The target is a bacterial 8-oxo-dGTP diphosphatase.

Target sequence: MGHDDSAAATTRRVHVVAAVIHDGSRLLACRRRRDLSAGGRWEFPGGKVEPGEDAVEALRREIGEELGVDISVGSPLVRSGTVVAATLIDLECRWARLNGPAPTRSSDHDRLRWVDRDELSGFDWCTPDLDAVALLRDGALAPD

Starting nanobody, numbered sequentially along its chain: EVQLVESGGGLVQAGGSLRLSCVASGIDVGSSLLAWYRQPPGNERDWVATIAASGIYYADSVKGRFTVSRDNAKNTLYLQMNSLEPEDTATYYCWDYTNKIWGQGTLVTVSS

Here is the predicted structure of the unmutated complex.
């Protein structure tokens, strides 16, 4: 059947937030469930910003829904756009700290790992997360 | 001892330009992971831009208007701010990620 090459001229934009949850020098990395899009790839957890939410509200809600924990959301690390399948993923990565015990489960992820920065290059990251990963590998630390 | 000293702030009319400097001692600006942040009056500190080995990154609100550069001979990080808007009014800070050191800040006021 025919090839689909129709997406190049019309790009939908989605504002996504992700939490770089840190505990000391370690960062929480999450592997997407294999039955989801980009399954088996690693990301920082988060989700879409809903109408009427700001980034902080969206991130707390998403982390609560996915990981069952509460976080204090800090300043932005980086915000960058990536085109994935005709969608511009506008990913805003923010620093975050846990307000309680670490998560042990996720609705969207089949593995959760606390990783050191020198381990980051060994993971198959989702493309939108790569700018955050690069900055973290360069030694970025949460302000205050 | 690591120190960062910002300067170049002041009062400027909307549409104008201003260049901020962050003079460093105790680190080599040319190989350091550094950022500009700003704190508008009564608000939290916001990220503006980061210069790293992997590239230079800008907040959406300043892309196309602000440019980060380094002068290794003067050990100085710059923020060139063009097409300034009243919303850019803030105290601007230089940040060293590695040593977790802030500068003292320089106030920029953009009048309409």
């Amino acid at each position: 059947m025919g090839h689909d090459d129709s997406a190049a001229a019309t790009t939908r934009r989605v504002h996504v937030v992700a939490a770089v949850i840190h505990d000391g020098s370690r960062l929480l990395a999450c592997r997407r469930r294999r039955d989801l899009s980009a399954g088996g790839r690693w990301e920082f957890p988060g989700g879409k910003v809903e109408p009427g939410e700001d980034a902080v509200e969206a991130l707390r809600r998403e982390i609560g829904e996915e990981l069952g924990v509460d976080i204090s959301v800090g300043s932005p690390l980086v915000r960058s756009g990536t085109v994935v399948a005709a969608t511009l993923i506008d990913l805003e990565c923010r620093w975050a700290r846990l307000n309680g015990p670490a998560p042990t489960r996720s609705s969207d992820h089949d593995r959760l790992r606390w990783v050191d920065r020198d381990e980051l290059s060994g993971f198959d990251w989702c493309t939108p997360d790569l700018d955050a990963v690069a900055l973290l590998r360069d030694g970025a630390l949460a302000p205050d | 001892e690591v120190q960062l000293v910002e300067s170049g702030g002041g009062l400027v009319q909307a549409g104008g330009s201003l260049r901020l400097s962050c003079v460093a001692s105790g680190i080599d600006v040319g190989s350091s992971l550094l950022a500009w942040y700003r704190q508008p009056p009564g608000n939290e500190r916001d990220w503006v831009a980061t210069i790293a080995a992997s590239g230079i990154y800008y907040a959406d609100s300043v892309k196309g208007r602000f440019t980060v550069s380094r002068d290794n001979a003067k050990n100085t990080l710059y923020l060139q701010m063009n097409s300034l808007e009243p919303e850019d009014t803030a105290t601007y800070y230089c940040w060293d990620y590695t040593n977790k050191i802030w500068g003292q800040g320089t106030l920029v006021t953009v009048s309409s």

All structures and binding changes here are computed predictions, not laboratory observations.

Problem: How does the nanobody variant Y57R/W95E compare with the starting design in affinity?

Solution: It is predicted to fall far short. Binder Y57 in CDR2 rests against target V78, D131 and L135, and binder W95 in CDR3 against target P143. With both rings replaced by charged side chains, the nanobody cannot be placed reliably, perhaps because these largely nonpolar patches lose their cover. The starting design stays.

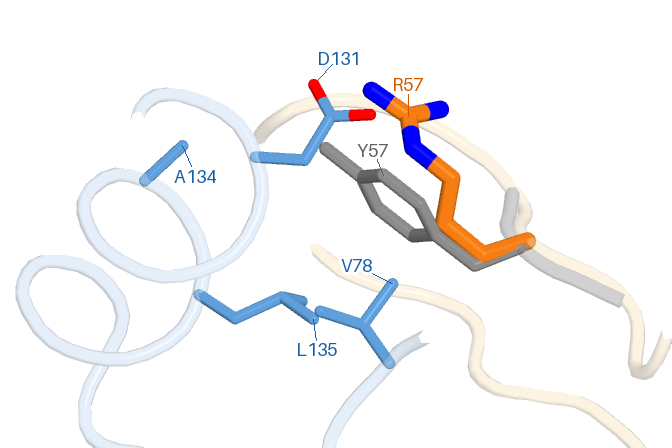
Y57R, overlaid on the earlier pose near target V78, D131, A134 and L135, with the old side chain gray, the new one orange and target residues blue. Throughout, dashed lines are the polar contacts of just the one model drawn; the text follows the consensus of the predictions, so the two can differ.

Problem: Is L33N/Y97E a stronger binder than the starting design, or a weaker one?

Solution: A much weaker one, by prediction. Binder L33 in CDR1 lies against target D138, G139 and A140, and Y97 in CDR3 against target A140 and L141. The variant has no dependable pose; polar replacements probably suit the nonpolar side chains of this target loop poorly.

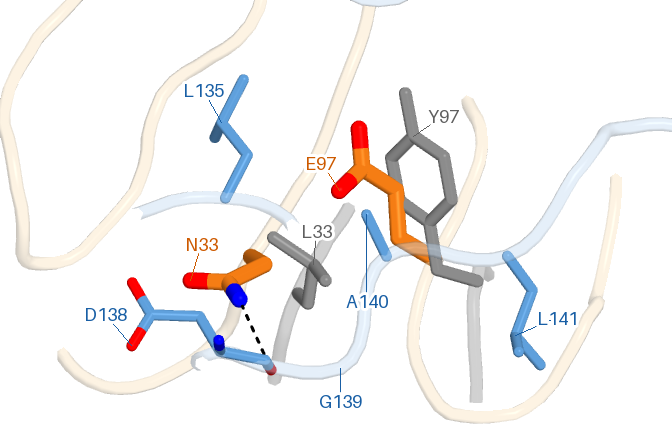
L33N/Y97E beside target D138 through L141.

Problem: If the starting design acquires L33Y/S54A, which way does binding move?

Solution: Sharply downward, the prediction says, and the binding position becomes uncertain. Tyrosine may crowd the space that L33 fills, while alanine lacks the hydroxyl with which S54, in CDR2, hydrogen bonds to target D138. Either could be responsible.

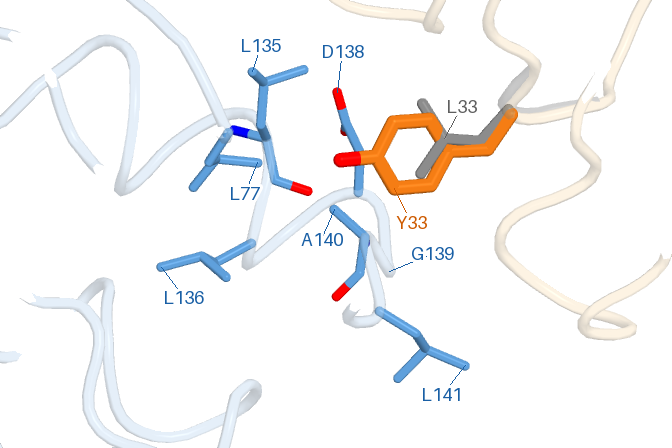
L33Y, overlaid on the earlier pose near target L135, D138 and A140.

Problem: How does A52M/S54G, in CDR2, measure up to the starting design?

Solution: Its predicted affinity is far lower. Binder A52 only grazes target L135 and D138, and methionine may not fit there. Glycine removes the S54 hydroxyl and could loosen the loop. No trustworthy pose emerges to distinguish these explanations.

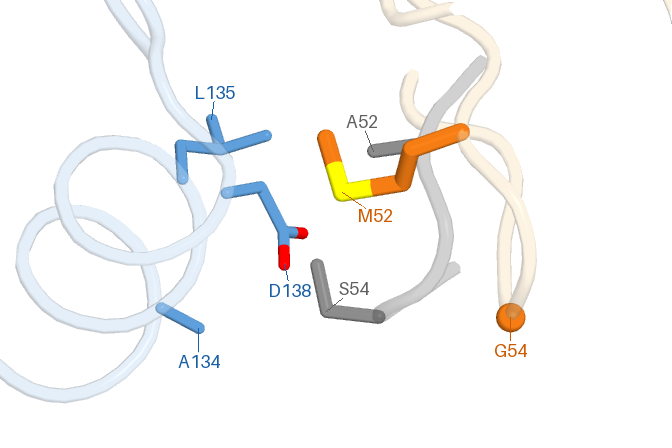
A52M/S54G, overlaid on the earlier pose near target A134, L135 and D138.

Problem: Which better describes A53S/T98R: stronger than the starting design, or weaker?

Solution: Much stronger, as modelled, and it becomes the best design so far. Binder A53 in CDR2 only brushes target D138, whereas serine hydrogen bonds to it. In CDR3, T98 hardly reaches target L141, whereas arginine forms a salt bridge with target D138, hydrogen bonds to its backbone and lies against G139. Both substitutions offer donors to the same acidic residue, so neither can take sole credit.

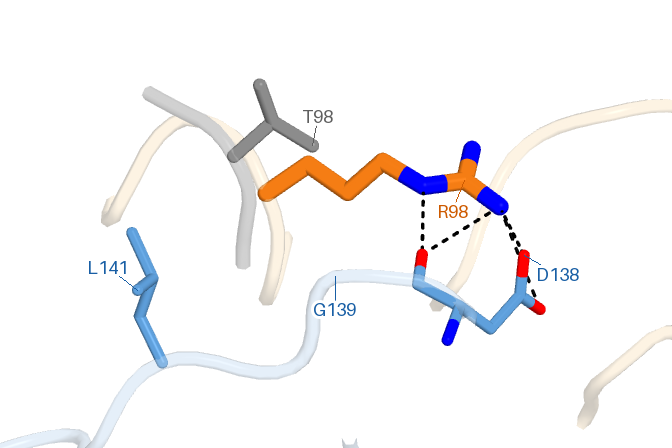
T98R with target D138, G139 and L141.

Problem: Suppose the best design so far takes on L33P/S53K. Where does binding go?

Solution: Far down, in the prediction, with no reliable placement. Proline may distort the backbone where L33 meets target D138 and A140. Lysine complements the charge of D138, but may be too long to reproduce the hydrogen bond from binder S53.

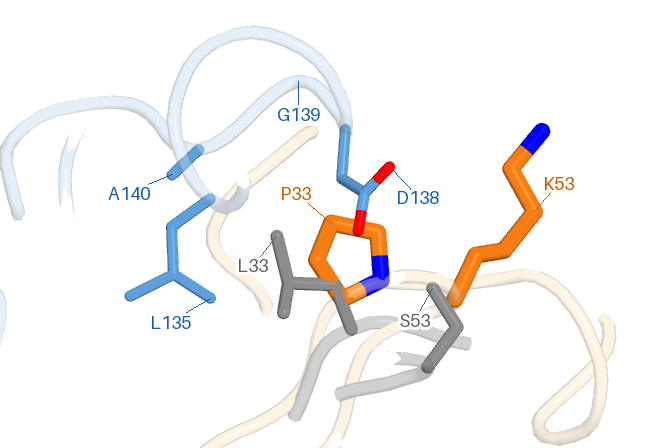
L33P/S53K near target L135, D138, G139 and A140.

Problem: How does L33P/R98K compare with the best design so far?

Solution: It is expected to bind far less well, and its pose is unresolved. Lysine keeps the positive charge but lacks the branched tip that may help R98 hold both the side chain and backbone of target D138. The accompanying proline prevents a clean test of that idea.

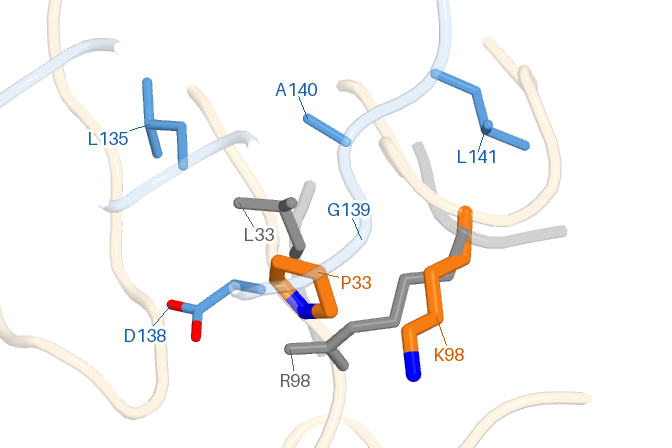
L33P/R98K alongside target D138 through L141.

Problem: Is L33I/R98S stronger or weaker than the best design so far?

Solution: Far weaker, by computation, and it cannot be positioned with confidence. Isoleucine keeps binder position 33 nonpolar but alters its shape, while the short, neutral serine cannot replace the salt bridge from R98 to target D138.

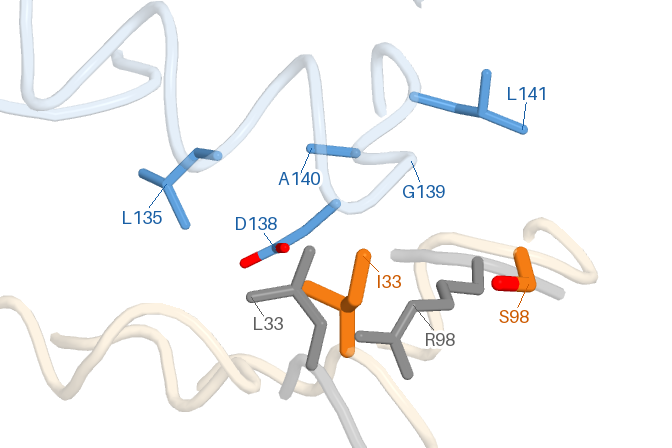
L33I/R98S facing target D138 through L141.

Problem: If L33I/Y57Q enters the best design so far, which way does binding shift?

Solution: Steeply downward, as predicted. Binder Y57 spans target V78 and S80 on a strand and D131 and L135 on a helix. Glutamine probably cannot cover that surface as a ring does, though the uncertain pose and the second substitution leave the cause open.

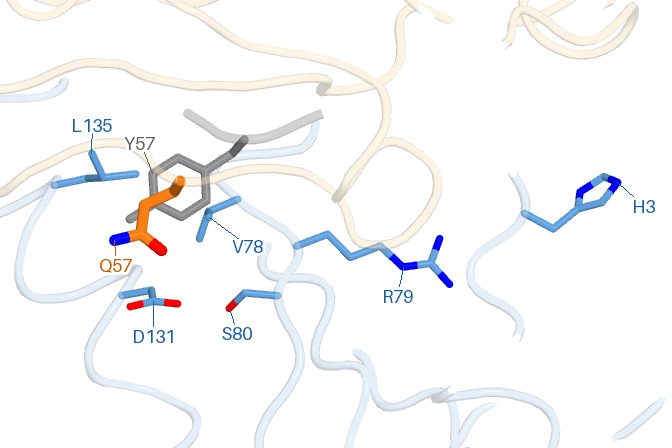
Y57Q among target V78, S80, D131 and L135.

Problem: How does L33Y/Y97F fare against the best design so far?

Solution: It falls far behind in predicted affinity and has no convincing pose. Binder Y97 contacts target A140 and shares a backbone hydrogen bond with L141, both of which phenylalanine could in principle keep. The extra bulk at 33 is suspect, but the missing hydroxyl at 97 may also matter.

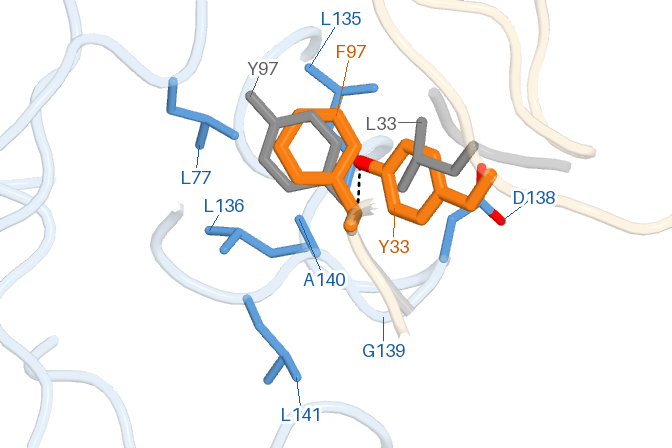
L33Y/Y97F near target L77, D138, A140 and L141.

Problem: Does L33P/S54T make a stronger or a weaker binder than the best design so far?

Solution: A much weaker one, as modelled. Where binder L33 sits against target D138 and A140, proline merely skims D138. T54 meets target A134 more closely than serine does, but binder K100 loses its hydrogen bond to the backbone of target A142. The losses appear to outweigh the gain.

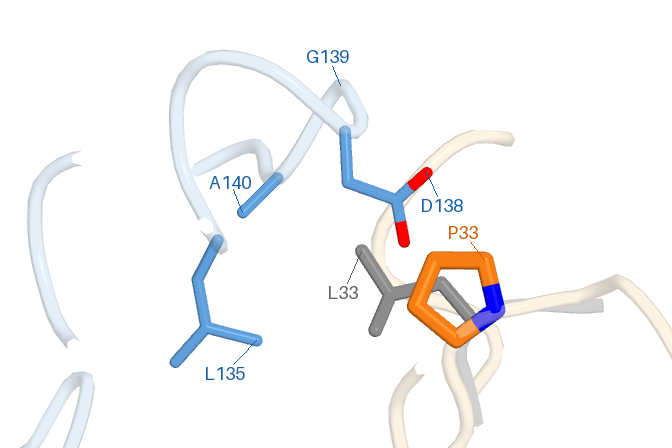
L33P with target L135, D138, G139 and A140.

Problem: Were the best design so far to acquire S54N/Y58R in CDR2, where would binding move?

Solution: Far downward, according to the prediction. Binder S54 grazes target A134 and L135, and asparagine grazes only A134. Position 58 scarcely meets target R79 before or after. These contacts do not explain the drop, although repulsion between the arginines is possible.

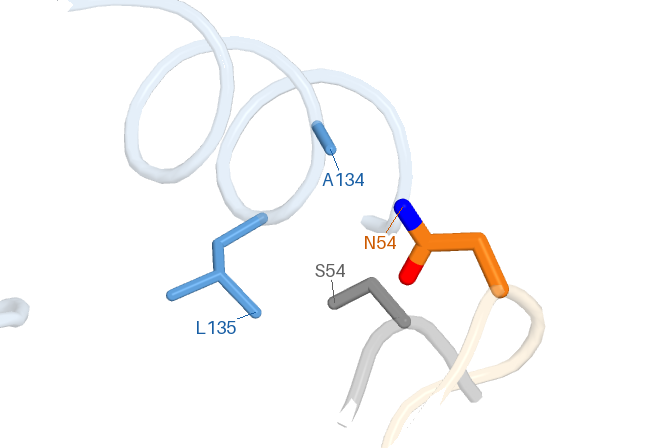
S54N beside target A134 and L135.

Problem: How does the affinity of Y97F/R98S compare with that of the best design so far?

Solution: It is computed to be far lower. Binder F97 lies against target A140 and L141 but loses the backbone hydrogen bond. S98 only brushes L141, giving up arginine's hold on target D138 and G139. Nonpolar contact alone seems unable to make up for these polar links.

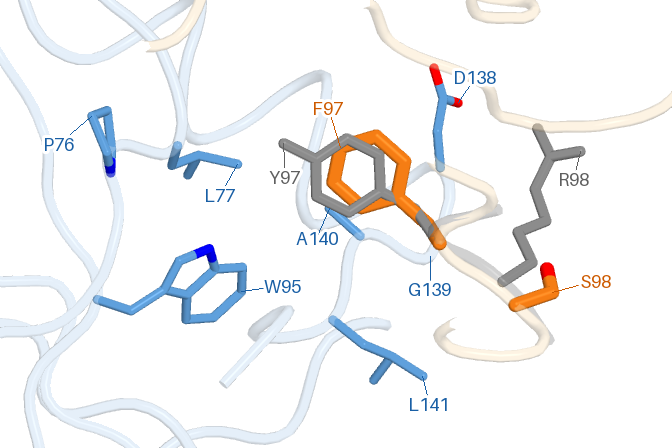
Y97F/R98S near target L77 and D138 through L141.

Problem: Which describes Y57H/Y97H: stronger than the best design so far, or weaker?

Solution: Much weaker, by prediction. Binder H57 retains target V78 but loses S80, D131 and L135. H97 still meets target A140 and hydrogen bonds to the L141 backbone, while binder K100 loses its bond to target A142. The smaller ring at 57 is a plausible cause, though it is not tested alone.

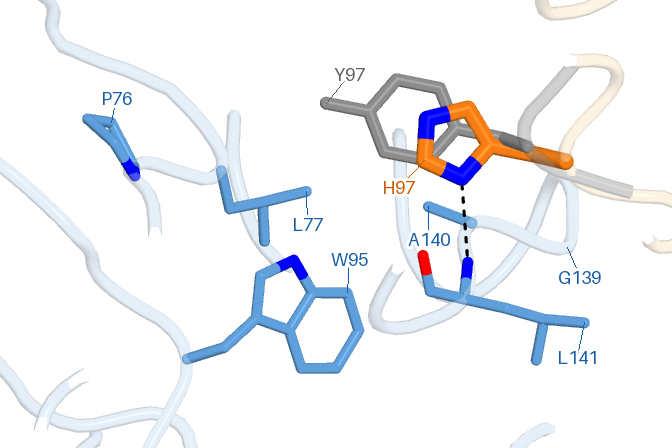
Y97H with target L77, A140 and L141.

Problem: If the best design so far gains D28N/L33P in CDR1, which direction does binding take?

Solution: A large fall is predicted, with no dependable pose. Binder D28 has no consistent target contact, so suspicion rests on replacing the leucine next to target D138 and A140. Every variant containing L33P fares badly, though each has another substitution too.

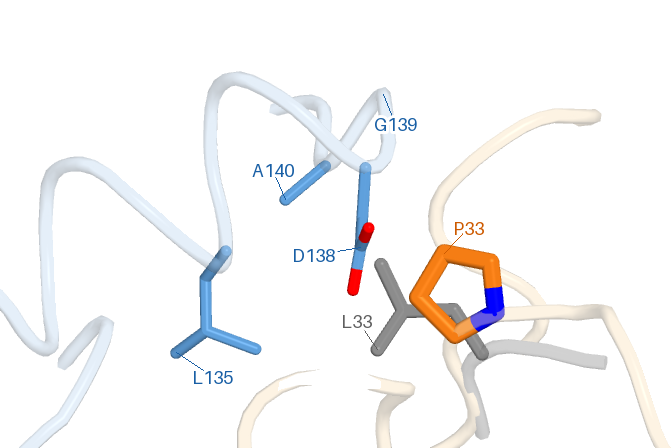
L33P next to target L135, D138, G139 and A140.

Problem: How does L33I/A52S stand against the best design so far?

Solution: It is predicted to bind far better, and both substitutions are carried forward. Binder I33 meets target D138 and A140 as leucine does, and S52 grazes target L135, dropping alanine's faint contact with D138. Elsewhere, binder framework residue Y37 gains contact with target S75, while S53 loses its hydrogen bond to D138. The local contacts do not explain the gain; the nanobody may sit slightly differently. Since L33I also appears in poor variants with R98S or Y57Q, its partner seems to matter.

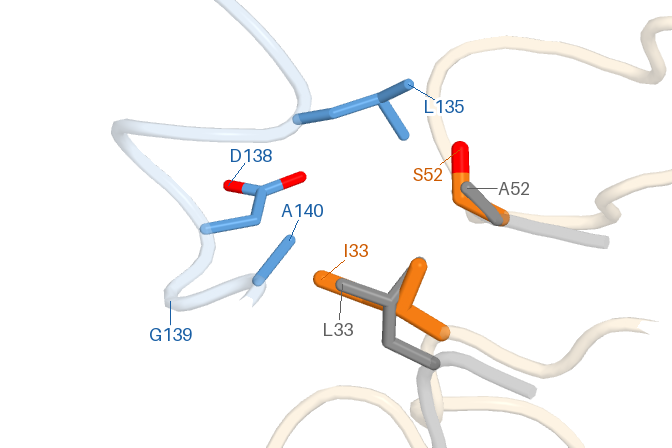
L33I/A52S beside target L135, D138, G139 and A140.

Problem: Is S53K/R98K a stronger or a weaker binder than the best design so far?

Solution: A far weaker one, as computed. Binder K53 lies closer against target D138 than serine does, and S52 gains contact and a hydrogen bond there. However, K98 loses arginine's grip on D138 and only skims target G139 and L141. Binder I33 loses target A140, and Y37 trades its contacts with target S75 for a hydrogen bond to the P76 backbone. Positive charge near D138 is apparently not enough.

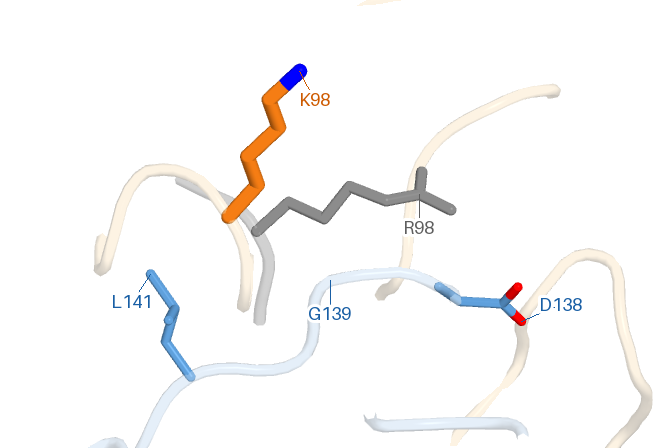
R98K with target D138, G139 and L141.

The best design overall carries L33I/A52S/A53S/T98R. It has a confidently modelled interface and is predicted to bind far better than the starting design.

Final sequence: EVQLVESGGGLVQAGGSLRLSCVASGIDVGSSILAWYRQPPGNERDWVATISSSGIYYADSVKGRFTVSRDNAKNTLYLQMNSLEPEDTATYYCWDYRNKIWGQGTLVTVSS

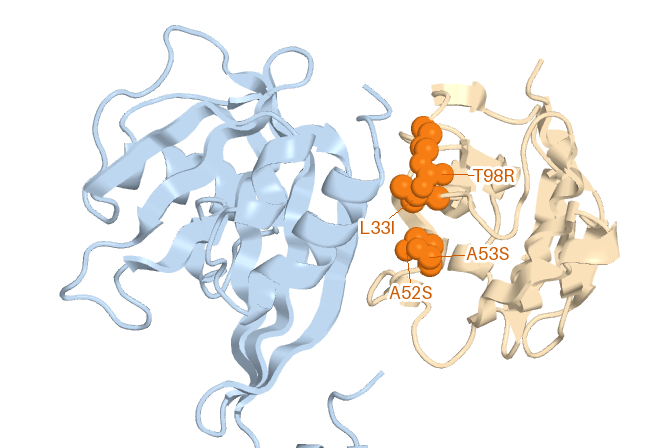
The final complex, with the target pale blue, the binder pale orange and the side chains that differ from the start as orange spheres.

The predictions favor a binder that holds target D138 and the loop after it. That means arginine at binder position 98, bonded to the D138 backbone; a branched nonpolar residue at 33, against D138 and A140; and tyrosine at 97, paired backbone to backbone with L141. The best combination has isoleucine at 33 and small serines at 52 and 53. Further along, binder W95 and W102 cover target P143, while K100 contacts target L141 and forms a salt bridge with D144.

On the neighboring strand and helix, the predictions favor broad aromatic side chains. Binder Y57 spans target V78, S80, D131 and L135 and hydrogen bonds to D131. From the framework, W47 covers target P76, V78 and R79, Y37 bonds to S75, and D60 adds contact with R79.

The predictions disfavor variants with proline, tyrosine or asparagine at 33, long side chains at 52 or 53, lysine or serine at 98, or replacements for the aromatic residues at 57, 58, 95 and 97. Every variant that replaces S54 also does poorly. Because all substitutions come in pairs, these preferences for individual positions remain inferences.